# Nanobody mutations against a stress-response A/B barrel protein

The target is the stress-response A/B barrel domain-containing protein of Mycena citricolor.

Target sequence: MALTHVVSFKFKSAVTEAQRQEIYESQLALATRCLSAAPESKPYIHSVVGGPNLSAEGYDKGNDFAFVMVFNSMQDFNYYDKSDPVHGAFRTRVLPLLEDAFVFDFVA

Starting nanobody, numbered sequentially along the chain: QVQLQESGGGLEQAGDSLRLSCAASGLTSKNYISGWFRQAPGKEREFVAYIFWDDGSTYYTNSVKGRFTISRDNAKNTVYLQMNSLKPEDTAVYYCARLVLYDSSDPNSPKNYWGQGTQVTVSS

In silico complex, binder last:
């Protein structure tokens, strides 16, 4: 059962456009940089797509970017969330830059 | 034929430093991650450190952060692991790896290459 992980970021006002772009590119790069546990050690995330917010309806909560990540199993998502060192380093770097975030996970 | 040669293992005291080296020969692929892994007796092989070929970004398992440093010398096709403040828990066979990612222009991709391992023993 594939797990869909939806994430949206709202950056603190002091975060520059260059920093925002770097974080955006880094989130997309997780698709190739996150590796499964040894000894297999290969990319395991099915897909990562995302982009800047283009919504004009007034319901975006001021969020700047959104991403949709798909994992082939709950086991892969749990590894990503709890153990993956590349994701862990990314999370540590991005969290201090955020004013708010939205996360929503579902099985499709 | 790709060959990876680890060197630098040995017996150390807790708190000491040790530097492992891993020279590669015969590797023609360009899109690869270099890594160090370790396996303690009775345990599965675990990730220690990565370095990425393209931008040199490094990643570490939590138990070694701040103590171990991975680096590379591209001219010598060699990757290093500087191990400072060694602990008895660092005792393991250390393996280097080259993890070649898929590239449609590379008939040898994807493929993981492993060294034979070098023993590191840390006594208290």
């Amino acid at each position: 059962m594939a797990l869909t992980h939806v994430v949206s970021f709202k950056f603190k006002s002091a975060v520059t456009e260059a920093q925002r772009q770097e974080i955006y590119e880094s989130q997309l790069a997780l698709a190739t940089r996150c590796l499964s546990a040894a000894p297999e050690s290969k990319p395991y995330i099915h897909s990562v797509v995302g982009g800047p917010n283009l919504s004009a309806e007034g319901y975006d909560k001021g969020n700047d970017f959104a991403f949709v990540m798909v994992f082939n199993s709950m086991q892969d998502f749990n590894y990503y969330d709890k153990s993956d060192p590349v994701h862990g380093a990314f999370r540590t770097r991005v969290l201090p830059l955020l004013e708010d975030a939205f996360v929503f996970d579902f099985v499709a | 034929q790709v060959q990876l040669q680890e060197s630098g293992g040995g017996l150390e005291q807790a708190g000491d430093s040790l530097r492992l080296s891993c020279a590669a020969s015969g590797l023609t692929s360009k899109n690869y991650i270099s890594g160090w892994f370790r396996q303690a007796p009775g345990k599965e092989r675990e990730f220690v450190a990565y370095i990425f070929w393209d931008d040199g970004s490094t990643y570490y398992t939590n138990s070694v952060k701040g103590r171990f440093t991975i680096s590379r010398d591209n001219a010598k096709n060699t990757v290093y692991l500087q191990m400072n403040s060694l602990k008895p828990e660092d005792t393991a066979v250390y393996y280097c790896a080259r993890l070649v990612l898929y590239d449609s222009s590379d008939p040898n991709s994807p493929k993981n290459y492993w060294g034979q391992g070098t023993q590191v023993t840390v006594s208290s």

All structures and effects here are computed predictions, and none has been confirmed by experiment.

## Side chains in CDR3 and CDR2

Problem: In trial 1, what does L101G in the nanobody's CDR3 do?

Solution: Predicted affinity is lower. The leucine rests against target P43, and with glycine the complex cannot be modelled reliably. Glycine probably costs a nonpolar contact and loosens the loop. The starting design remains the parent, the best design so far.

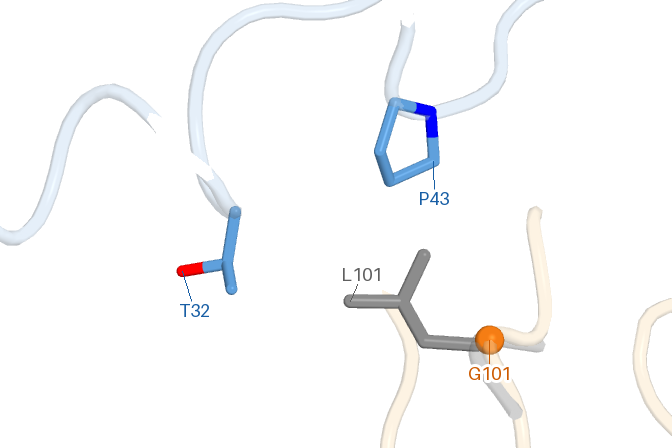
L101G overlaid on the parent's pose near target T32 and P43, with the old side chain gray, the new one orange and target residues blue. The close-ups each come from a single predicted structure, whose polar contacts are dashed; the text goes by what most predictions agree on, which may be fewer bonds.

Problem: Trial 2 makes L99T, also in CDR3. How does it compare?

Solution: It comes out behind in the prediction and is dropped. Leucine lies against target S41, while the threonine variant has no dependable placement. A shorter side chain may leave a gap in this parent.

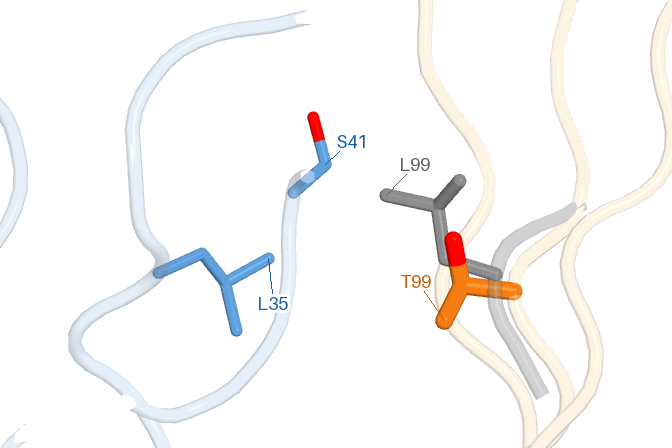
L99T overlaid on the parent's pose beside target L35 and S41.

Problem: What follows from Y59F in CDR2, in trial 3?

Solution: Predicted affinity falls, so the parent stays. Tyrosine covers target V86 and A89 on a helix, and the variant's pose is uncertain. Phenylalanine keeps the ring, so these nonpolar contacts do not explain the loss.

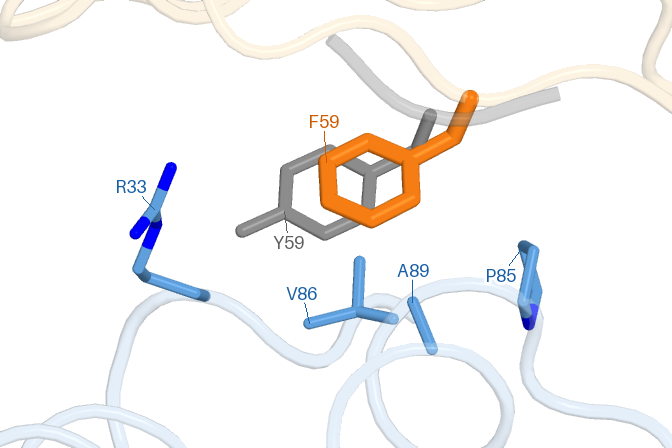
Y59F with target R33, P85, V86 and A89.

## CDR3 and its neighbouring loops

Problem: Trial 4 puts P110W into CDR3. What is the effect?

Solution: Predicted affinity is higher, and this becomes the parent. Proline has no consistent contact, whereas tryptophan lies against target L35, K42 and P43 and hydrogen-bonds to the backbone of S41. Its broad ring plausibly covers unused loop surface. Binder F37 also gains target S41 and binder Y59 gains target P85, while binder L101 loses target P43.

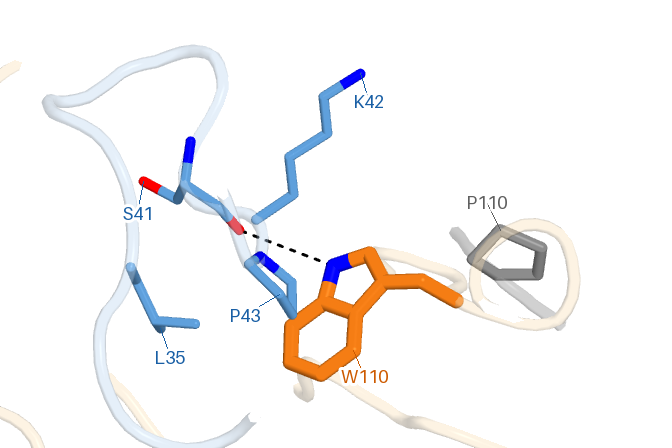
P110W with target L35, S41, K42 and P43.

Problem: How does L99V fare on this parent in trial 5?

Solution: The variant falls behind in the prediction and is set aside. Leucine now only grazes target L35 and S41, yet valine leaves the pose unresolved. Such light contacts explain little, though leucine might help support CDR3.

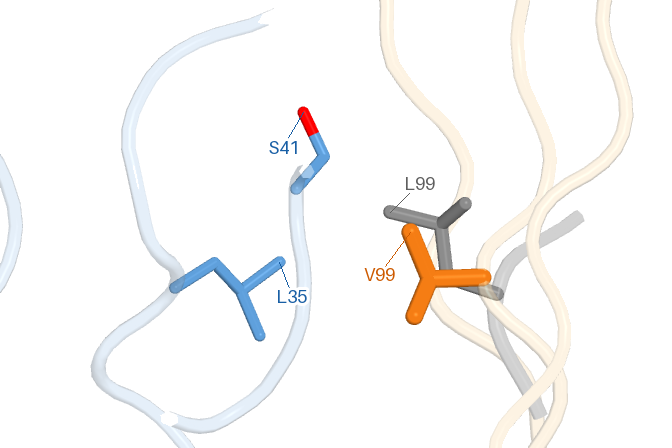
L99V beside target L35 and S41.

Problem: Trial 6 changes all three CDRs with I33V + F52L + L101K. What happens?

Solution: Predicted affinity is much lower, and none of the three is kept. In the parent, binder I33 meets target L35, binder F52 meets target R33 and V86, and binder L101 skims target T32. The variant has no reliable pose. Smaller nonpolar groups or the added charge could each be responsible.

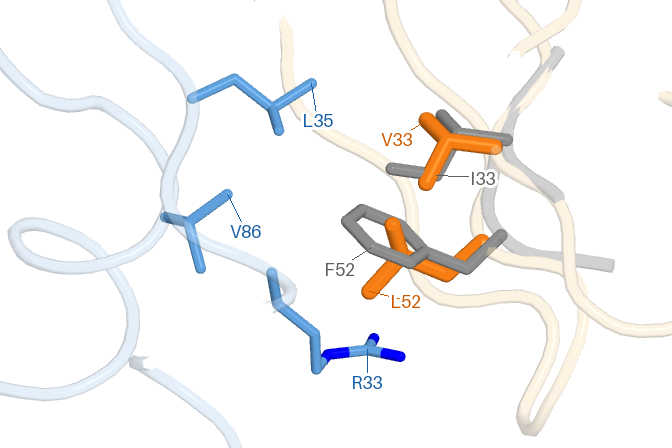
F52L and I33V overlaid on the parent's pose near target R33, L35 and V86.

Problem: In trial 7, what does W110H do in CDR3?

Solution: It lowers predicted affinity, so tryptophan stays. The variant cannot be placed with confidence. Histidine's smaller, more polar ring may be a poorer cover for the surface around target L35 and P43.

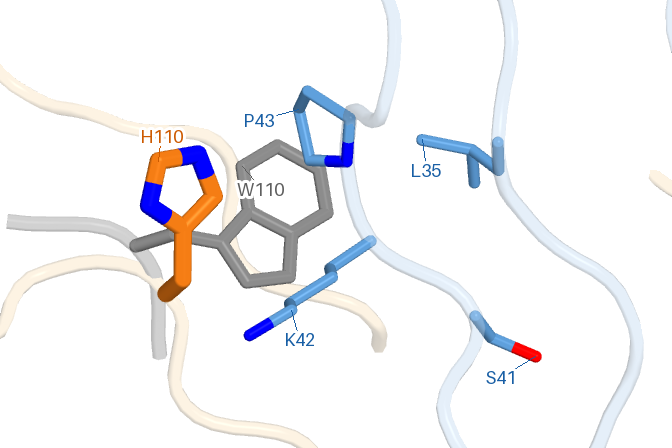
W110H with target L35, S41, K42 and P43.

## CDR2 and the later positions of CDR3

Problem: Trial 8 pairs S57Q + Y59V in CDR2. How does the pair compare?

Solution: It comes out ahead in the prediction, and both mutations carry forward. Glutamine keeps serine's hydrogen bond to target R33, and valine keeps tyrosine's contacts with target P85, V86 and A89, so that patch does not require a ring. Binder Y50 gains target V86, while binder F37 loses target S41. Neither mutation can be credited alone.

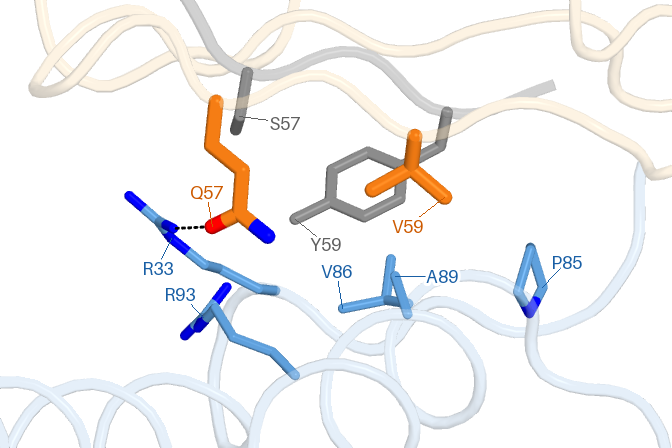
S57Q and Y59V with target R33, P85, V86, A89 and R93.

Problem: What does trial 9 show for W110Y in CDR3?

Solution: Predicted affinity rises, making this the parent. Of tryptophan's contacts, tyrosine retains only target P43. However, binder L99 now sits against target S41 and binder V100 against target L35 and P43, though binder V59 loses target V86. A slimmer ring that is still largely nonpolar may let the rest of CDR3 settle closer.

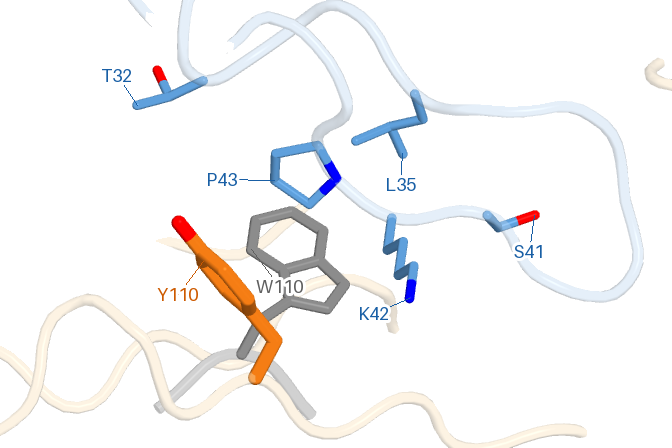
W110Y with target T32, L35, S41, K42 and P43.

Problem: Trial 10 makes N112T near the end of CDR3. What results?

Solution: The variant comes out far behind in the prediction and is discarded. Asparagine hydrogen-bonds to the backbone of target E40 and S41, which threonine only brushes. Binder Y110 gains a bond to the target T32 backbone, but binder I33 and V100 lose target L35, and V100 also loses target P43. In this parent, the shorter polar group seems unable to hold the loop in place.

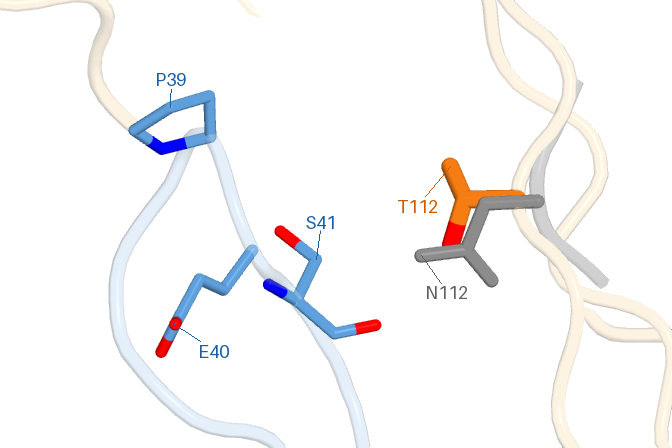
N112T beside target P39, E40 and S41.

Problem: Trial 11 combines I33A + L99V + N112T across CDR1 and CDR3. How does it fare?

Solution: Predicted affinity is higher, and all three enter the parent, although two lost as single mutations. Threonine now makes both backbone bonds to target E40 and S41 and nestles against S41. Binder A33 and V99 have only faint contact with target L35, and V99 with S41. Binder Y32 gains contact and hydrogen bonds with target T32, while binder R45 and V100 lose contacts. The smaller side chains may together allow a different seating, but no single contribution is isolated.

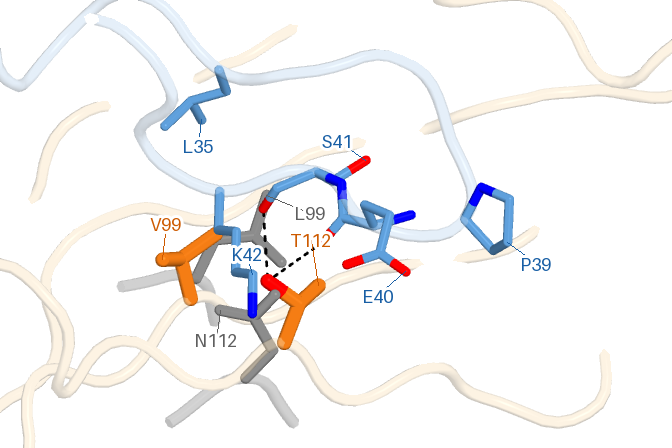
N112T and L99V with target L35, P39, E40, S41 and K42.

Problem: What does V59Y + Y110P + T112L do to CDR2 and CDR3 in trial 12?

Solution: Predicted affinity drops sharply, and the parent stands. No trustworthy pose emerges. The mutations replace the binder's valine at target P85 and V86, its ring at target P43 and its threonine at target E40 and S41. Leucine's side chain cannot hydrogen-bond, which may contribute, but the blame cannot be divided.

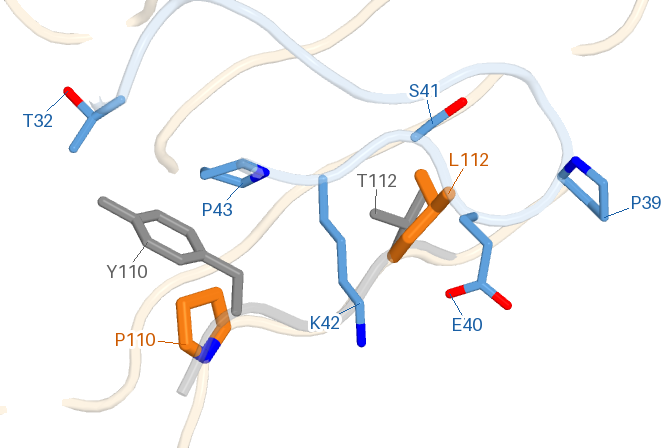
Y110P and T112L overlaid on the parent's pose near target T32 and P39 to P43.

## CDR1, CDR2 and the target helices

Problem: In trial 13, what is the effect of Y32N in the binder's CDR1?

Solution: The variant comes out ahead in the prediction and becomes the parent. Tyrosine leans on target T32 and hydrogen-bonds to it and to the backbone of target T32 and R33. Asparagine keeps only the T32 backbone bond. Fewer contacts do not explain a gain, though a compact polar group may be easier to accommodate.

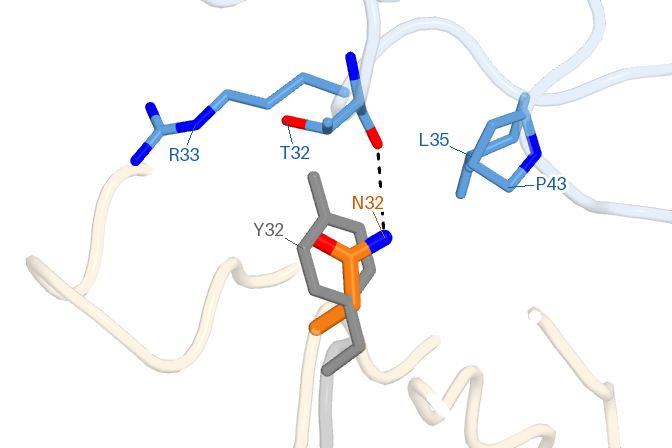
Binder Y32N with target T32, R33, L35 and P43.

Problem: Trial 14 makes Y50Q in CDR2. How does it compare?

Solution: Predicted affinity is lower, so tyrosine is retained. Its ring spans target L35 and V86, whereas glutamine reaches only L35. A flexible amide probably suits this nonpolar pair less well.

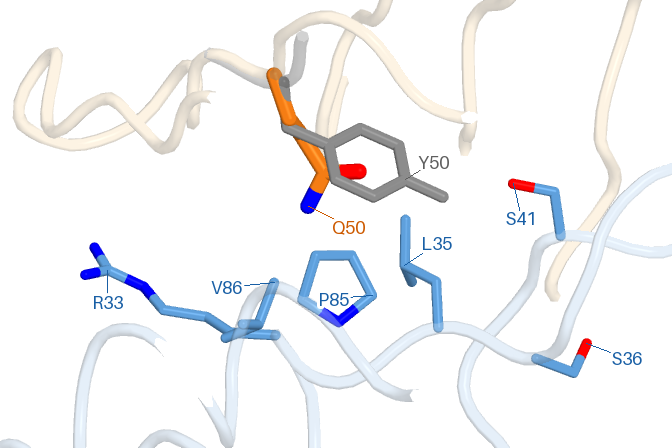
Y50Q with target L35, V86 and surrounding residues.

Problem: Trial 15 restores two starting residues with V59Y + Y110P. What follows?

Solution: The pair comes out far behind in the prediction and is not kept. Binder Y59 touches target V86 and A89 but misses P85, and binder P110 meets target K42 and P43. Despite some new contacts elsewhere, binder N32 loses its backbone bond and binder Y50 trades target V86 for P85, suggesting a shifted fit. A large loss therefore does not require trial 12's T112L.

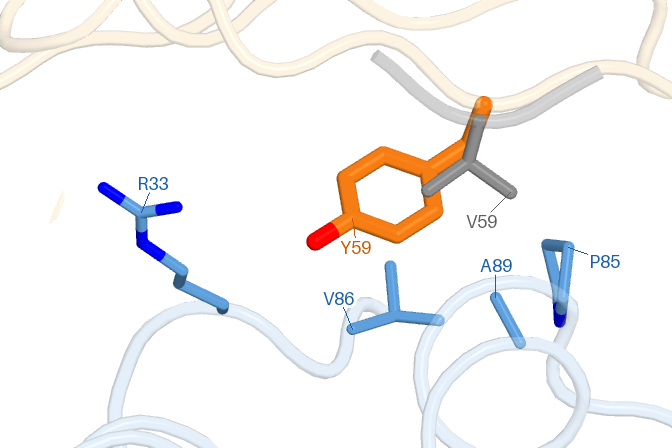
V59Y with target R33, P85, V86 and A89.

Problem: What does N32Y + A33T + D54E do to CDR1 and CDR2 in trial 16?

Solution: Predicted affinity is much lower, and the parent is unchanged. Neither new CDR1 residue contacts the target consistently. Binder D54 forms a salt bridge with target R33, but the longer glutamate scarcely meets it, so charge alone appears insufficient. Binder T112 also loses its bond to the target E40 backbone. Any of the three mutations may contribute.

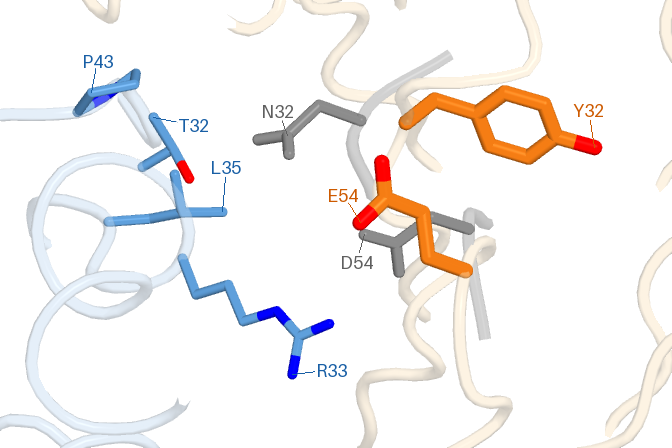
N32Y and D54E with target T32, R33, L35 and P43.

## What the target wants from a binder

The best design comes from trial 13 and carries Y32N + I33A + S57Q + Y59V + L99V + P110Y + N112T. Its modelled interface is confident, and its predicted affinity is far higher than the starting design's.

Final sequence: QVQLQESGGGLEQAGDSLRLSCAASGLTSKNNASGWFRQAPGKEREFVAYIFWDDGQTVYTNSVKGRFTISRDNAKNTVYLQMNSLKPEDTAVYYCARVVLYDSSDPNSYKTYWGQGTQVTVSS

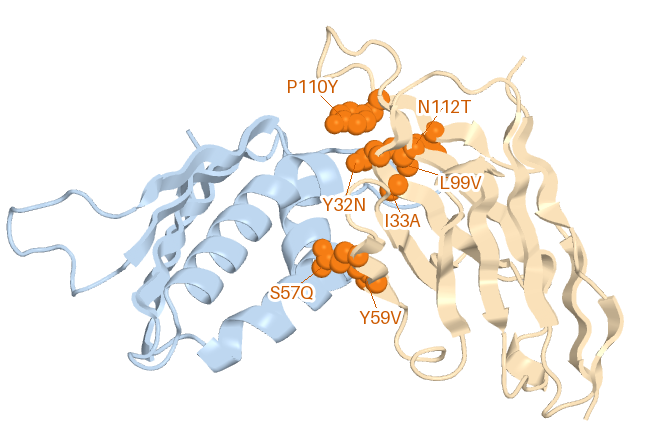
The final complex, with the target pale blue, the binder pale orange and side chains that differ from the start as orange spheres.

Around target R33, the predictions favor salt bridges from binder D54 and D55, a hydrogen bond from Q57 and the ring of F52. Target L35, P85, V86 and A89 suit nonpolar cover, supplied by binder F47, Y50, F52 and V59.

Along the target loop, the predictions favor binder Y110 against P43, with tyrosine ahead of tryptophan and tryptophan ahead of proline or histidine. Binder framework residues F37 and W114 cover target A38, and W114 also holds P39. Small polar binder residues meet the target backbone, N32 at T32 and T112 at E40 and S41.

The predictions argue against L101G, L99T, Y59F and Y50Q in the parents tested, and against combinations that shrink binder F52, lengthen D54 or restore Y59 and P110. They favor L99V and N112T only together with I33A, so a side chain is best judged alongside its neighbours.